The nanobody covers a surface made mostly of β-strands on its target, a tail protein from a viral metagenome (the sequence may be a single domain of it). Hydrophobic side chains lie there among polar and charged ones. All structures and outcomes here come from computational prediction and assessment of the interface, not from measurement.

Target sequence: MADFRTIVNVAALAAFSDAGAEVVFGFEADSQLIINQSTIDVEISWDGQNVHKVLRPNEPDVATSWDHHKRTRVYVRRGAVPPGVANVEIIAATK

Starting nanobody: QVQLVESGGGSVQAGGSLRLSCAASGSTSGIDLMGWYRQAPGKQRELVAAIASNGLSAYADFVKGRFTISRDNAKNTVYLQMNSLKPEDTAVYYCKASRKDEEDPYGSIDYWGQGTQVTVSS

Co-folded model of the target and the binder:
């Protein structure tokens, strides 16, 4: 079973094209948990162009089904200007 | 379509332990995320822990080290073992289950339980 876990500070990530906004797992993940540990909205993209989910503070996002949500990466950006650090925890694994 | 029934709440003294359970019934095929949220009076509902069907789990920063989430996929049941409880853990604890939205490949359908009260006295 492969797994991946990182924390991304999105405070300086205004666009999905910004350096650090693309998070590459290194494998084709079957499950992802993305947790907004910040006080601002965080925007998630699976293709780097469209916003697919807005994570409000205190709401995790999981996009998991075995054959439907296989992904190699995720893009994250801030949805607002934070007062400081805006951490997002990104977790991905194979089954 | 999906019913979530929480149990295991109650009153304990600070430093004590409780184990919450949440059983899912009904049309449970395709549920891939289960988790626990809590809401104290006058506060917004906040994540406590979440667990995917493959066992991958995550915790809010405030509960790391004290709580453990687990699930039994055969029973469609998720558990939260809460140790070293503090008065600030007093809240209504809600179970959440999510399945993929078959009409939106990026979305999910969420179900919520009714909540179980946890009260931690000093």
């Amino acid at each position: 079973m492969a797994d991946f876990r990182t924390i991304v500070n999105v405070a300086a990530l205004a666009a999905f094209s910004d350096a650090g906004a693309e998070v590459v797992f290194g494998f084709e993940a079957d499950s992802q948990l993305i947790i907004n540990q910040s006080t601002i909205d965080v925007e998630i993209s699976w293709d780097g162009q469209n916003v697919h989910k807005v994570l409000r503070p205190n709401e995790p996002d999981v996009a998991t089904s075995w054959d439907h949500h296989k992904r190699t990466r995720v893009y994250v950006r801030r949805g607002a200007v934070p007062p400081g650090v805006a951490n997002v925890e990104i977790i991905a694994a194979t089954k | 379509q999906v019913q979530l029934v929480e149990s295991g709440g109650g009153s304990v003294q600070a430093g004590g332990s409780l184990r919450l359970s949440c059983a899912a019934s009904g049309s449970t095929s395709g549920i891939d995320l289960m988790g626990w949220y809590r809401q104290a009076p006058g506060k917004q509902r906040e994540l406590v822990a979440a667990i995917a069907s493959n066992g991958l789990s995550a915790y809010a920063d405030f509960v790391k080290g004290r709580f453990t989430i687990s699930r039994d996929n055969a029973k469609n049941t998720v558990y939260l073992q809460m140790n070293s409880l503090k008065p600030e853990d007093t809240a209504v604890y809600y179970c959440k289950a999510s399945r993929k939205d078959e009409e939106d490949p990026y979305g999910s359908i969420d179900y919520w339980g009714q909540g179980t009260q946890v009260t931690v006295s000093s």

Residues are numbered sequentially along each chain, without an antibody numbering scheme. Each design changes the incumbent, the best binder so far.

## Design 1

Within the binder, Ala50→Thr + Gly107→Lys increases the predicted affinity for the target. In CDR2, Ala50 only grazes target Leu33, whereas the larger threonine rests against both Leu33 and Pro60. CDR3 position 107 has no stable contact before or after.

The pose also shifts. Binder Asp32 and Leu33 reach target Val62 and Pro60 respectively, framework Tyr37 hydrogen-bonds to the target's Asn58 backbone, and binder Tyr106 leaves target Trp46 and Arg71. Neither change is isolated, and both carry forward.

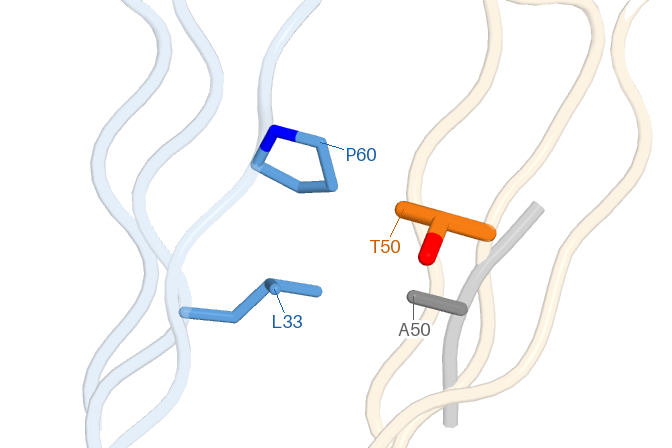
Ala50→Thr beside target Leu33 and Pro60, with the old side chain gray, the new one orange and target residues blue. Here and below, any dashes link polar atoms that lie close in one sampled model; the text follows the consensus of the predictions, so the two can differ.

## Design 2

Against the incumbent, Ser57→Phe + Ala58→Arg is predicted to make a far poorer binder. In the incumbent's CDR2, the Ser57 backbone hydrogen-bonds to target Arg5, and Ala58 sits against target Ile35. The variant has no reliable pose. A long, charged arginine may fit badly where a methyl group sat, but this pair cannot establish that.

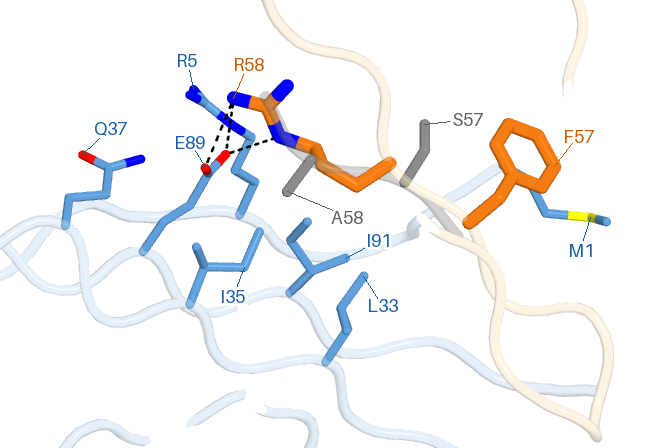
Ser57→Phe + Ala58→Arg near target Arg5, Leu33, Ile35 and Glu89.

## Design 3

After Leu33→Phe + Leu56→Trp, the predicted affinity is much lower. Binder Leu33, in CDR1, lies on target Pro60 and Val62, while Leu56, in CDR2, meets a largely hydrophobic patch including target Leu33, Ile91 and Ala93. With aromatic rings in their place, the complex cannot be modelled confidently, possibly because of crowding.

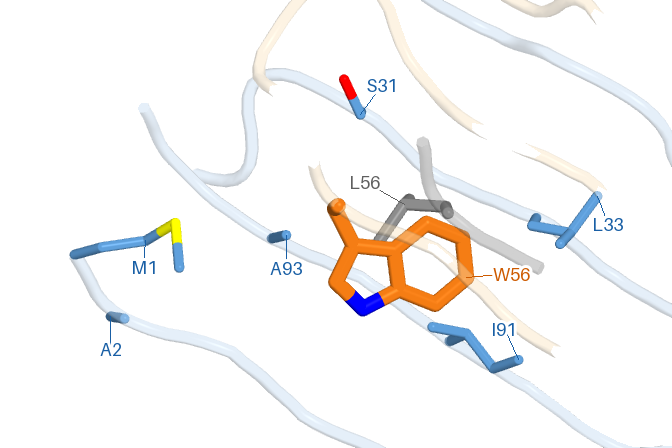
Leu56→Trp among target Ser31, Leu33, Ile91 and Ala93.

## Design 4

In the computational screen, Thr50→Ala + Ser98→Leu is predicted to weaken binding. Restoring alanine gives up Pro60 on the target and leaves only a glancing contact with its Leu33. Neither residue at CDR3 position 98 engages the target steadily.

The pose shifts, with binder Tyr106 returning to target Trp46 and Arg71 and binder Tyr37 losing its hydrogen bond. This partial reversal of Design 1 suggests that Thr50 helps seat the binder, though Leu98 may also contribute to the loss.

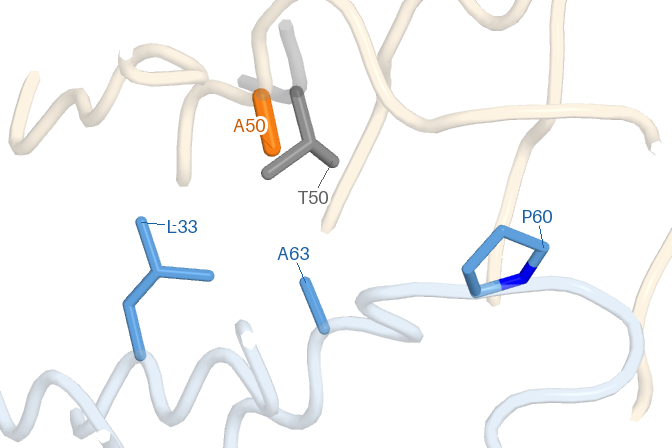
Thr50→Ala beside target Leu33, Pro60 and Ala63.

## Design 5

Engineered into the incumbent, Ala58→Thr loosens predicted binding. Threonine keeps the contact with target Ile35 and adds a hydrogen bond to target Glu89, but the backbone of neighbouring binder Tyr59 loses its bond to target Gln37. The branched side chain may hold this stretch of CDR2 away from the surface.

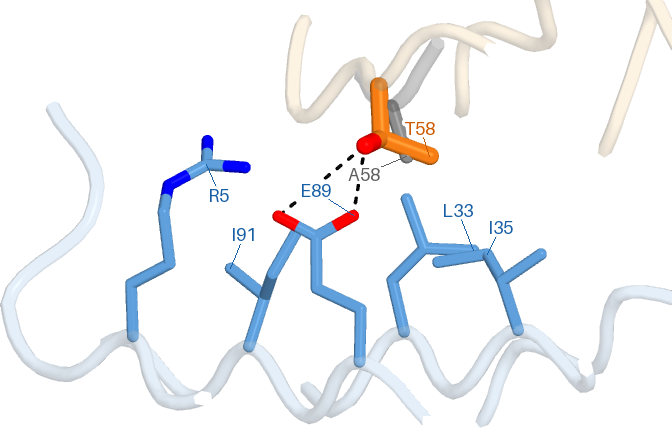
Ala58→Thr near target Ile35, Glu89 and Ile91.

## Design 6

With Ser108→Asn, the binder is expected to bind more strongly. This CDR3 position trades a hydrogen bond with target Lys53 for one with target Asp61, and binder Pro105 loses contact with target Trp66. Asparagine reaches further than serine, and its amide is a good donor for a carboxylate, which plausibly explains the gain. Asn108 joins the incumbent.

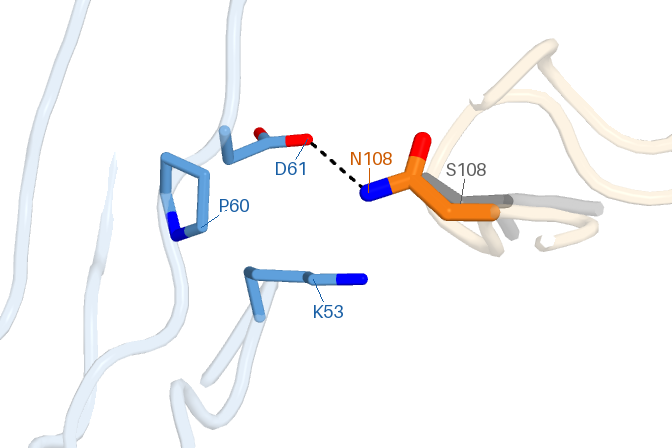
Ser108→Asn with target Lys53, Pro60 and Asp61.

## Design 7

Leu33→His + Leu56→Trp sharply decreases the binder's predicted affinity. Binder Leu33 now covers target Pro60, Asp61 and Val62, and Leu56 still occupies the hydrophobic patch. Histidine is smaller and more polar than the phenylalanine tried earlier, yet again no dependable pose emerges.

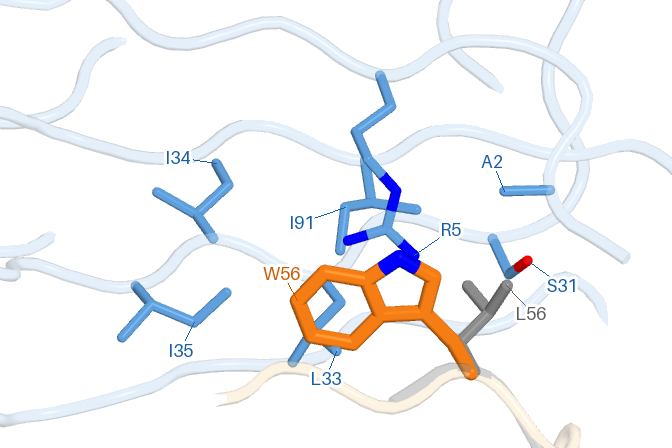
Leu56→Trp, with the variant laid onto the earlier design's pose, near target Ser31, Leu33, Ile35 and Ile91.

## Design 8

Compared with the incumbent, Leu33→Tyr + Leu56→Trp is predicted to leave a much poorer binder. The same two leucines are replaced, and the binder's placement is again uncertain. Trp56 is common to all three such pairs, making its bulk the natural suspect. However, each pair also puts a ring at position 33, so either site could be responsible.

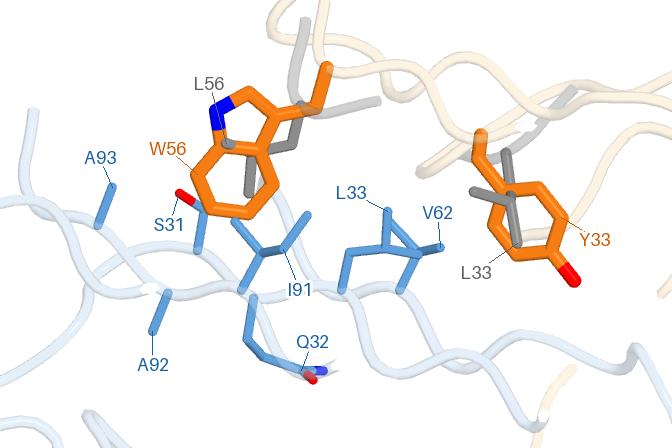
Leu33→Tyr + Leu56→Trp near target Leu33, Val62, Ile91 and Ala93.

## Design 9

After Asn54→Val, the computed affinity is about the same. This CDR2 position loses its hydrogen bond to target Ser31, and valine merely brushes Ser31, Val62 and Thr64. Binder Pro105 regains target Trp66, while Thr50 and Leu56 lose target Leu33 and Ala93 respectively. The hydrogen bond seems dispensable, and the incumbent stands.

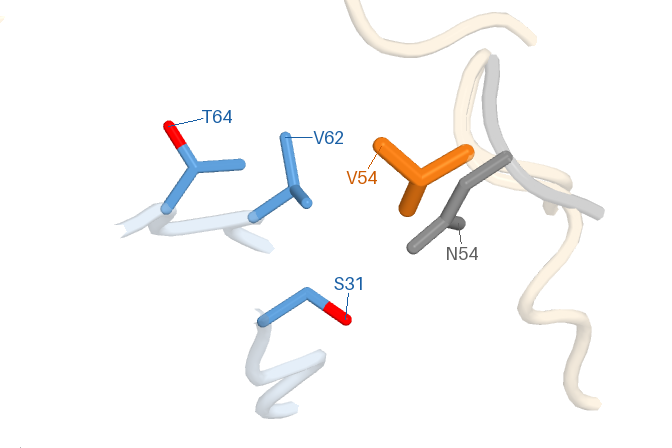
Asn54→Val beside target Ser31, Val62 and Thr64.

## Design 10

Ser29→Phe + Glu103→Tyr is predicted to leave binding essentially unchanged. Neither position, in CDR1 and CDR3 respectively, holds a contact before or after, so the new rings apparently find nothing to bury against. Binder Thr50 slips off target Leu33 at no evident cost. Neither change is kept.

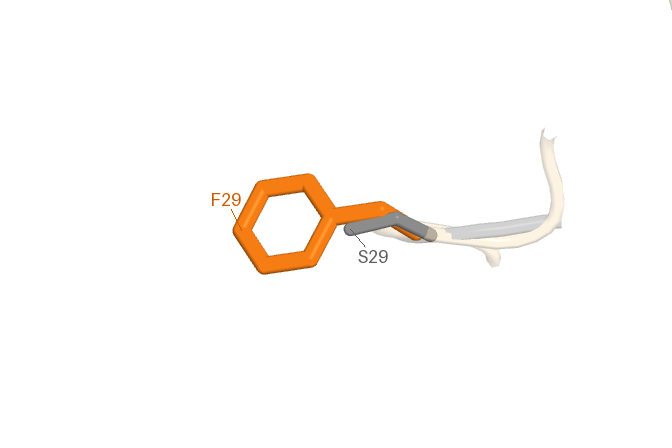
Ser29→Phe, with no target residue close enough to draw.

## Design 11

Introduced into the incumbent, Leu56→Ile loosens modelled binding. Leucine spans target Leu33, Ile91 and Ala93, whereas isoleucine keeps Leu33, picks up Ala2 and loses the other two. A like-charge approach between binder Asp110 and target Glu59 disappears, evidently without compensating. The two side chains are isomers, so shape seems to matter here as well as hydrophobicity.

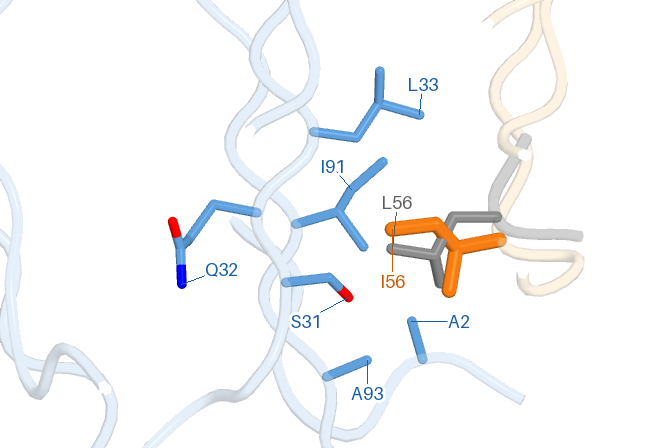
Leu56→Ile among target Ala2, Leu33, Ile91 and Ala93.

## Design 12

If the binder carries Ser57→Phe + Ala58→Gly, it is expected to bind more strongly. Phe57 keeps the backbone hydrogen bond to target Arg5, while Gly58 only skims the surface that includes Ile35. Binder Thr50 moves from target Leu33 to Ile35, and Leu56 leaves target Ala93. In the framework, Tyr37 packs against target Asn58, and the Leu47 backbone hydrogen-bonds to it.

Removing the methyl group may let the binder settle closer, though neither change is tested alone. Since Phe57 is tolerated here, Arg58 is the likelier cause of the loss in Design 2. Both changes carry forward.

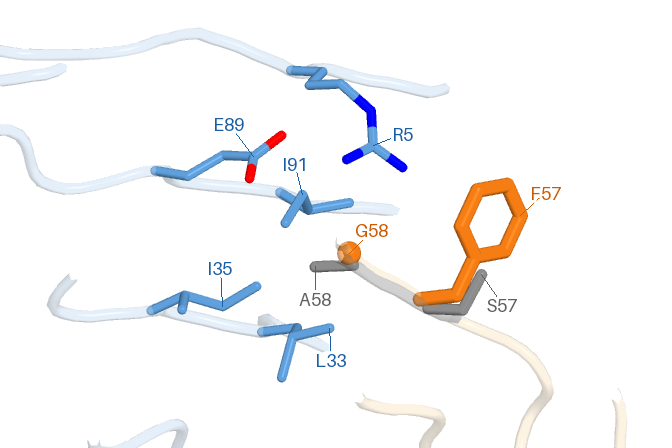
Ser57→Phe + Ala58→Gly near target Arg5, Leu33, Ile35 and Glu89.

## Design 13

Glu102→Arg does not appreciably alter the predicted affinity. Neither side chain at this CDR3 position has a lasting target contact, which probably explains why reversing the charge matters so little. Glu102 stays.

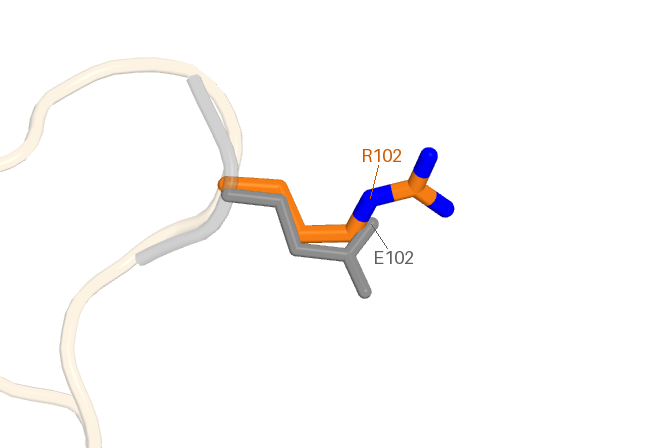
Glu102→Arg, with no target residue near enough to show.

## Design 14

Against the incumbent, Thr50→Ile is predicted to give a poorer binder. Both residues lie against target Ile35 and Pro60, so the contacts do not explain the loss. Together with the alanine variants, the result hints that threonine's intermediate size or its hydroxyl suits this spot.

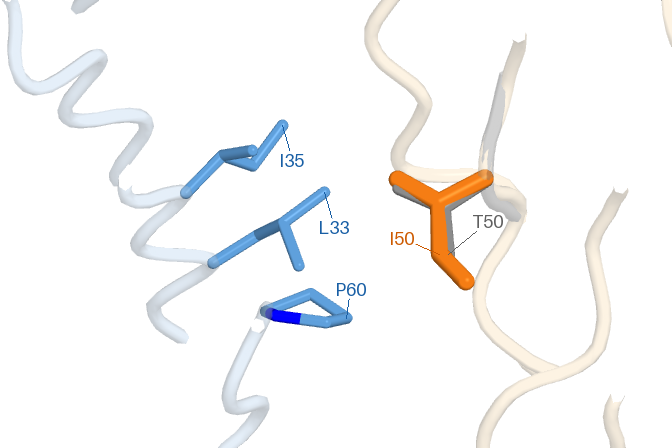
Thr50→Ile beside target Leu33, Ile35 and Pro60.

## Design 15

After Asn54→Val in the current incumbent, the predicted affinity is again about the same. Light contact with target Ser31, Val62 and Thr64 replaces the hydrogen bond to Ser31. That bond may be worth little more than one to water. Asn54 stays.

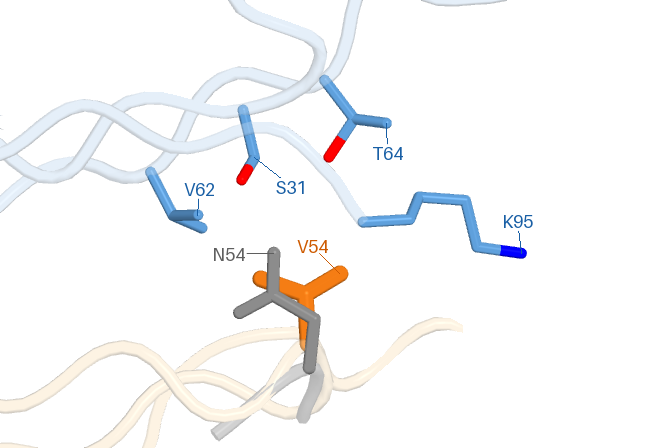
Asn54→Val near target Ser31, Val62, Thr64 and Lys95.

## Design 16

In the screen, Glu102→Arg + Tyr106→Asn is predicted to leave binding roughly as it is. Position 102 remains out of steady contact. In CDR3, Asn106 gives up the tyrosine's packing against target His52 but keeps the backbone hydrogen bond to target Lys53, suggesting that the ring adds little. The incumbent is retained.

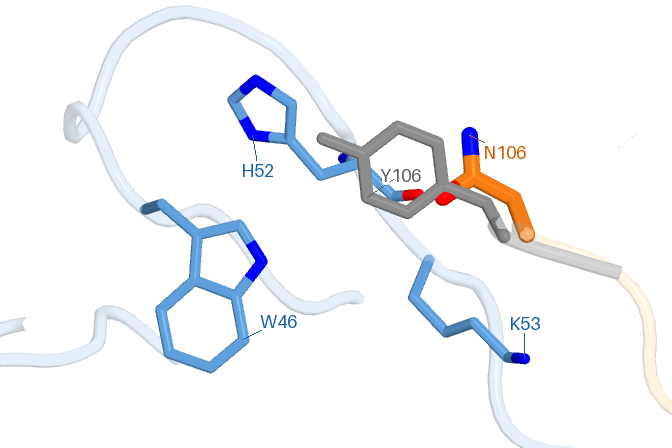
Tyr106→Asn with target Trp46, His52 and Lys53.

## Design 17

Built into the incumbent, Asn54→Val + Tyr106→Asn roughly preserves predicted binding. Val54 again forfeits the hydrogen bond to target Ser31. Asn106 keeps its backbone bond to target Lys53 and replaces the ring's contact with a hydrogen bond to the target's His52 backbone. Both positions appear tolerant, and neither change is adopted.

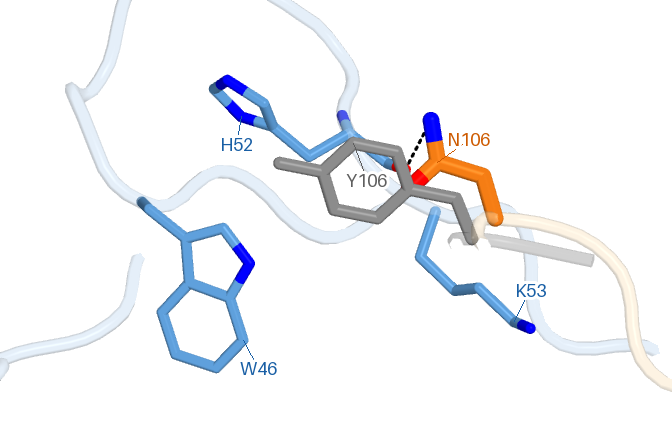
Tyr106→Asn beside target Trp46, His52 and Lys53.

## The resulting binder

The best overall is Design 12, which carries Ala50→Thr + Ser57→Phe + Ala58→Gly + Gly107→Lys + Ser108→Asn. It is predicted to bind far better than the starting nanobody, and its interface is modelled with confidence.

Final sequence: QVQLVESGGGSVQAGGSLRLSCAASGSTSGIDLMGWYRQAPGKQRELVATIASNGLFGYADFVKGRFTISRDNAKNTVYLQMNSLKPEDTAVYYCKASRKDEEDPYKNIDYWGQGTQVTVSS

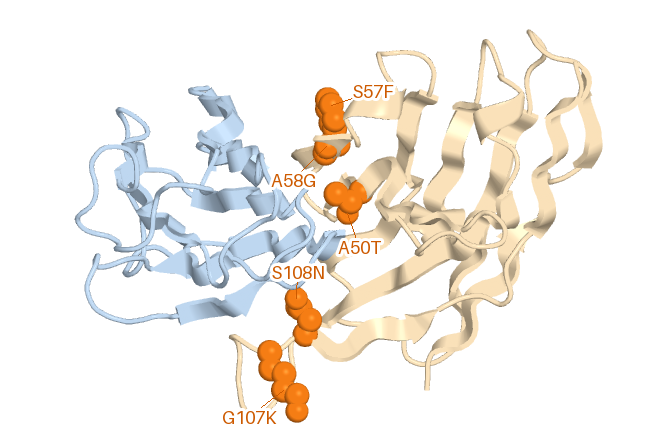
The whole final complex, with the target pale blue, the binder pale orange and side chains that differ from the start as orange spheres.

## What this target wants

The predictions favor a close fit between CDR2 and the target's hydrophobic strand residues. That means leucine at binder position 56 against target Leu33 and Ile91, threonine at 50 against target Ile35 and Pro60, and a minimal side chain at 58, ideally glycine paired with Phe57. Binder Leu33 covers the target's Pro60–Val62 stretch.

Polar contacts surround this core. The backbones of binder positions 57, 59 and 106 bond to target Arg5, Gln37 and Lys53 respectively, while framework Tyr37 and Leu47 hold target Asn58. Target Asp61 favors an asparagine donor at binder position 108 and also forms a salt bridge with binder Lys100.

The predictions disfavor larger residues at binder position 58, isoleucine at 50 or 56, and Trp56 combined with a ring at 33. The changes tried at binder positions 29, 54, 102, 103 and 106 make little predicted difference.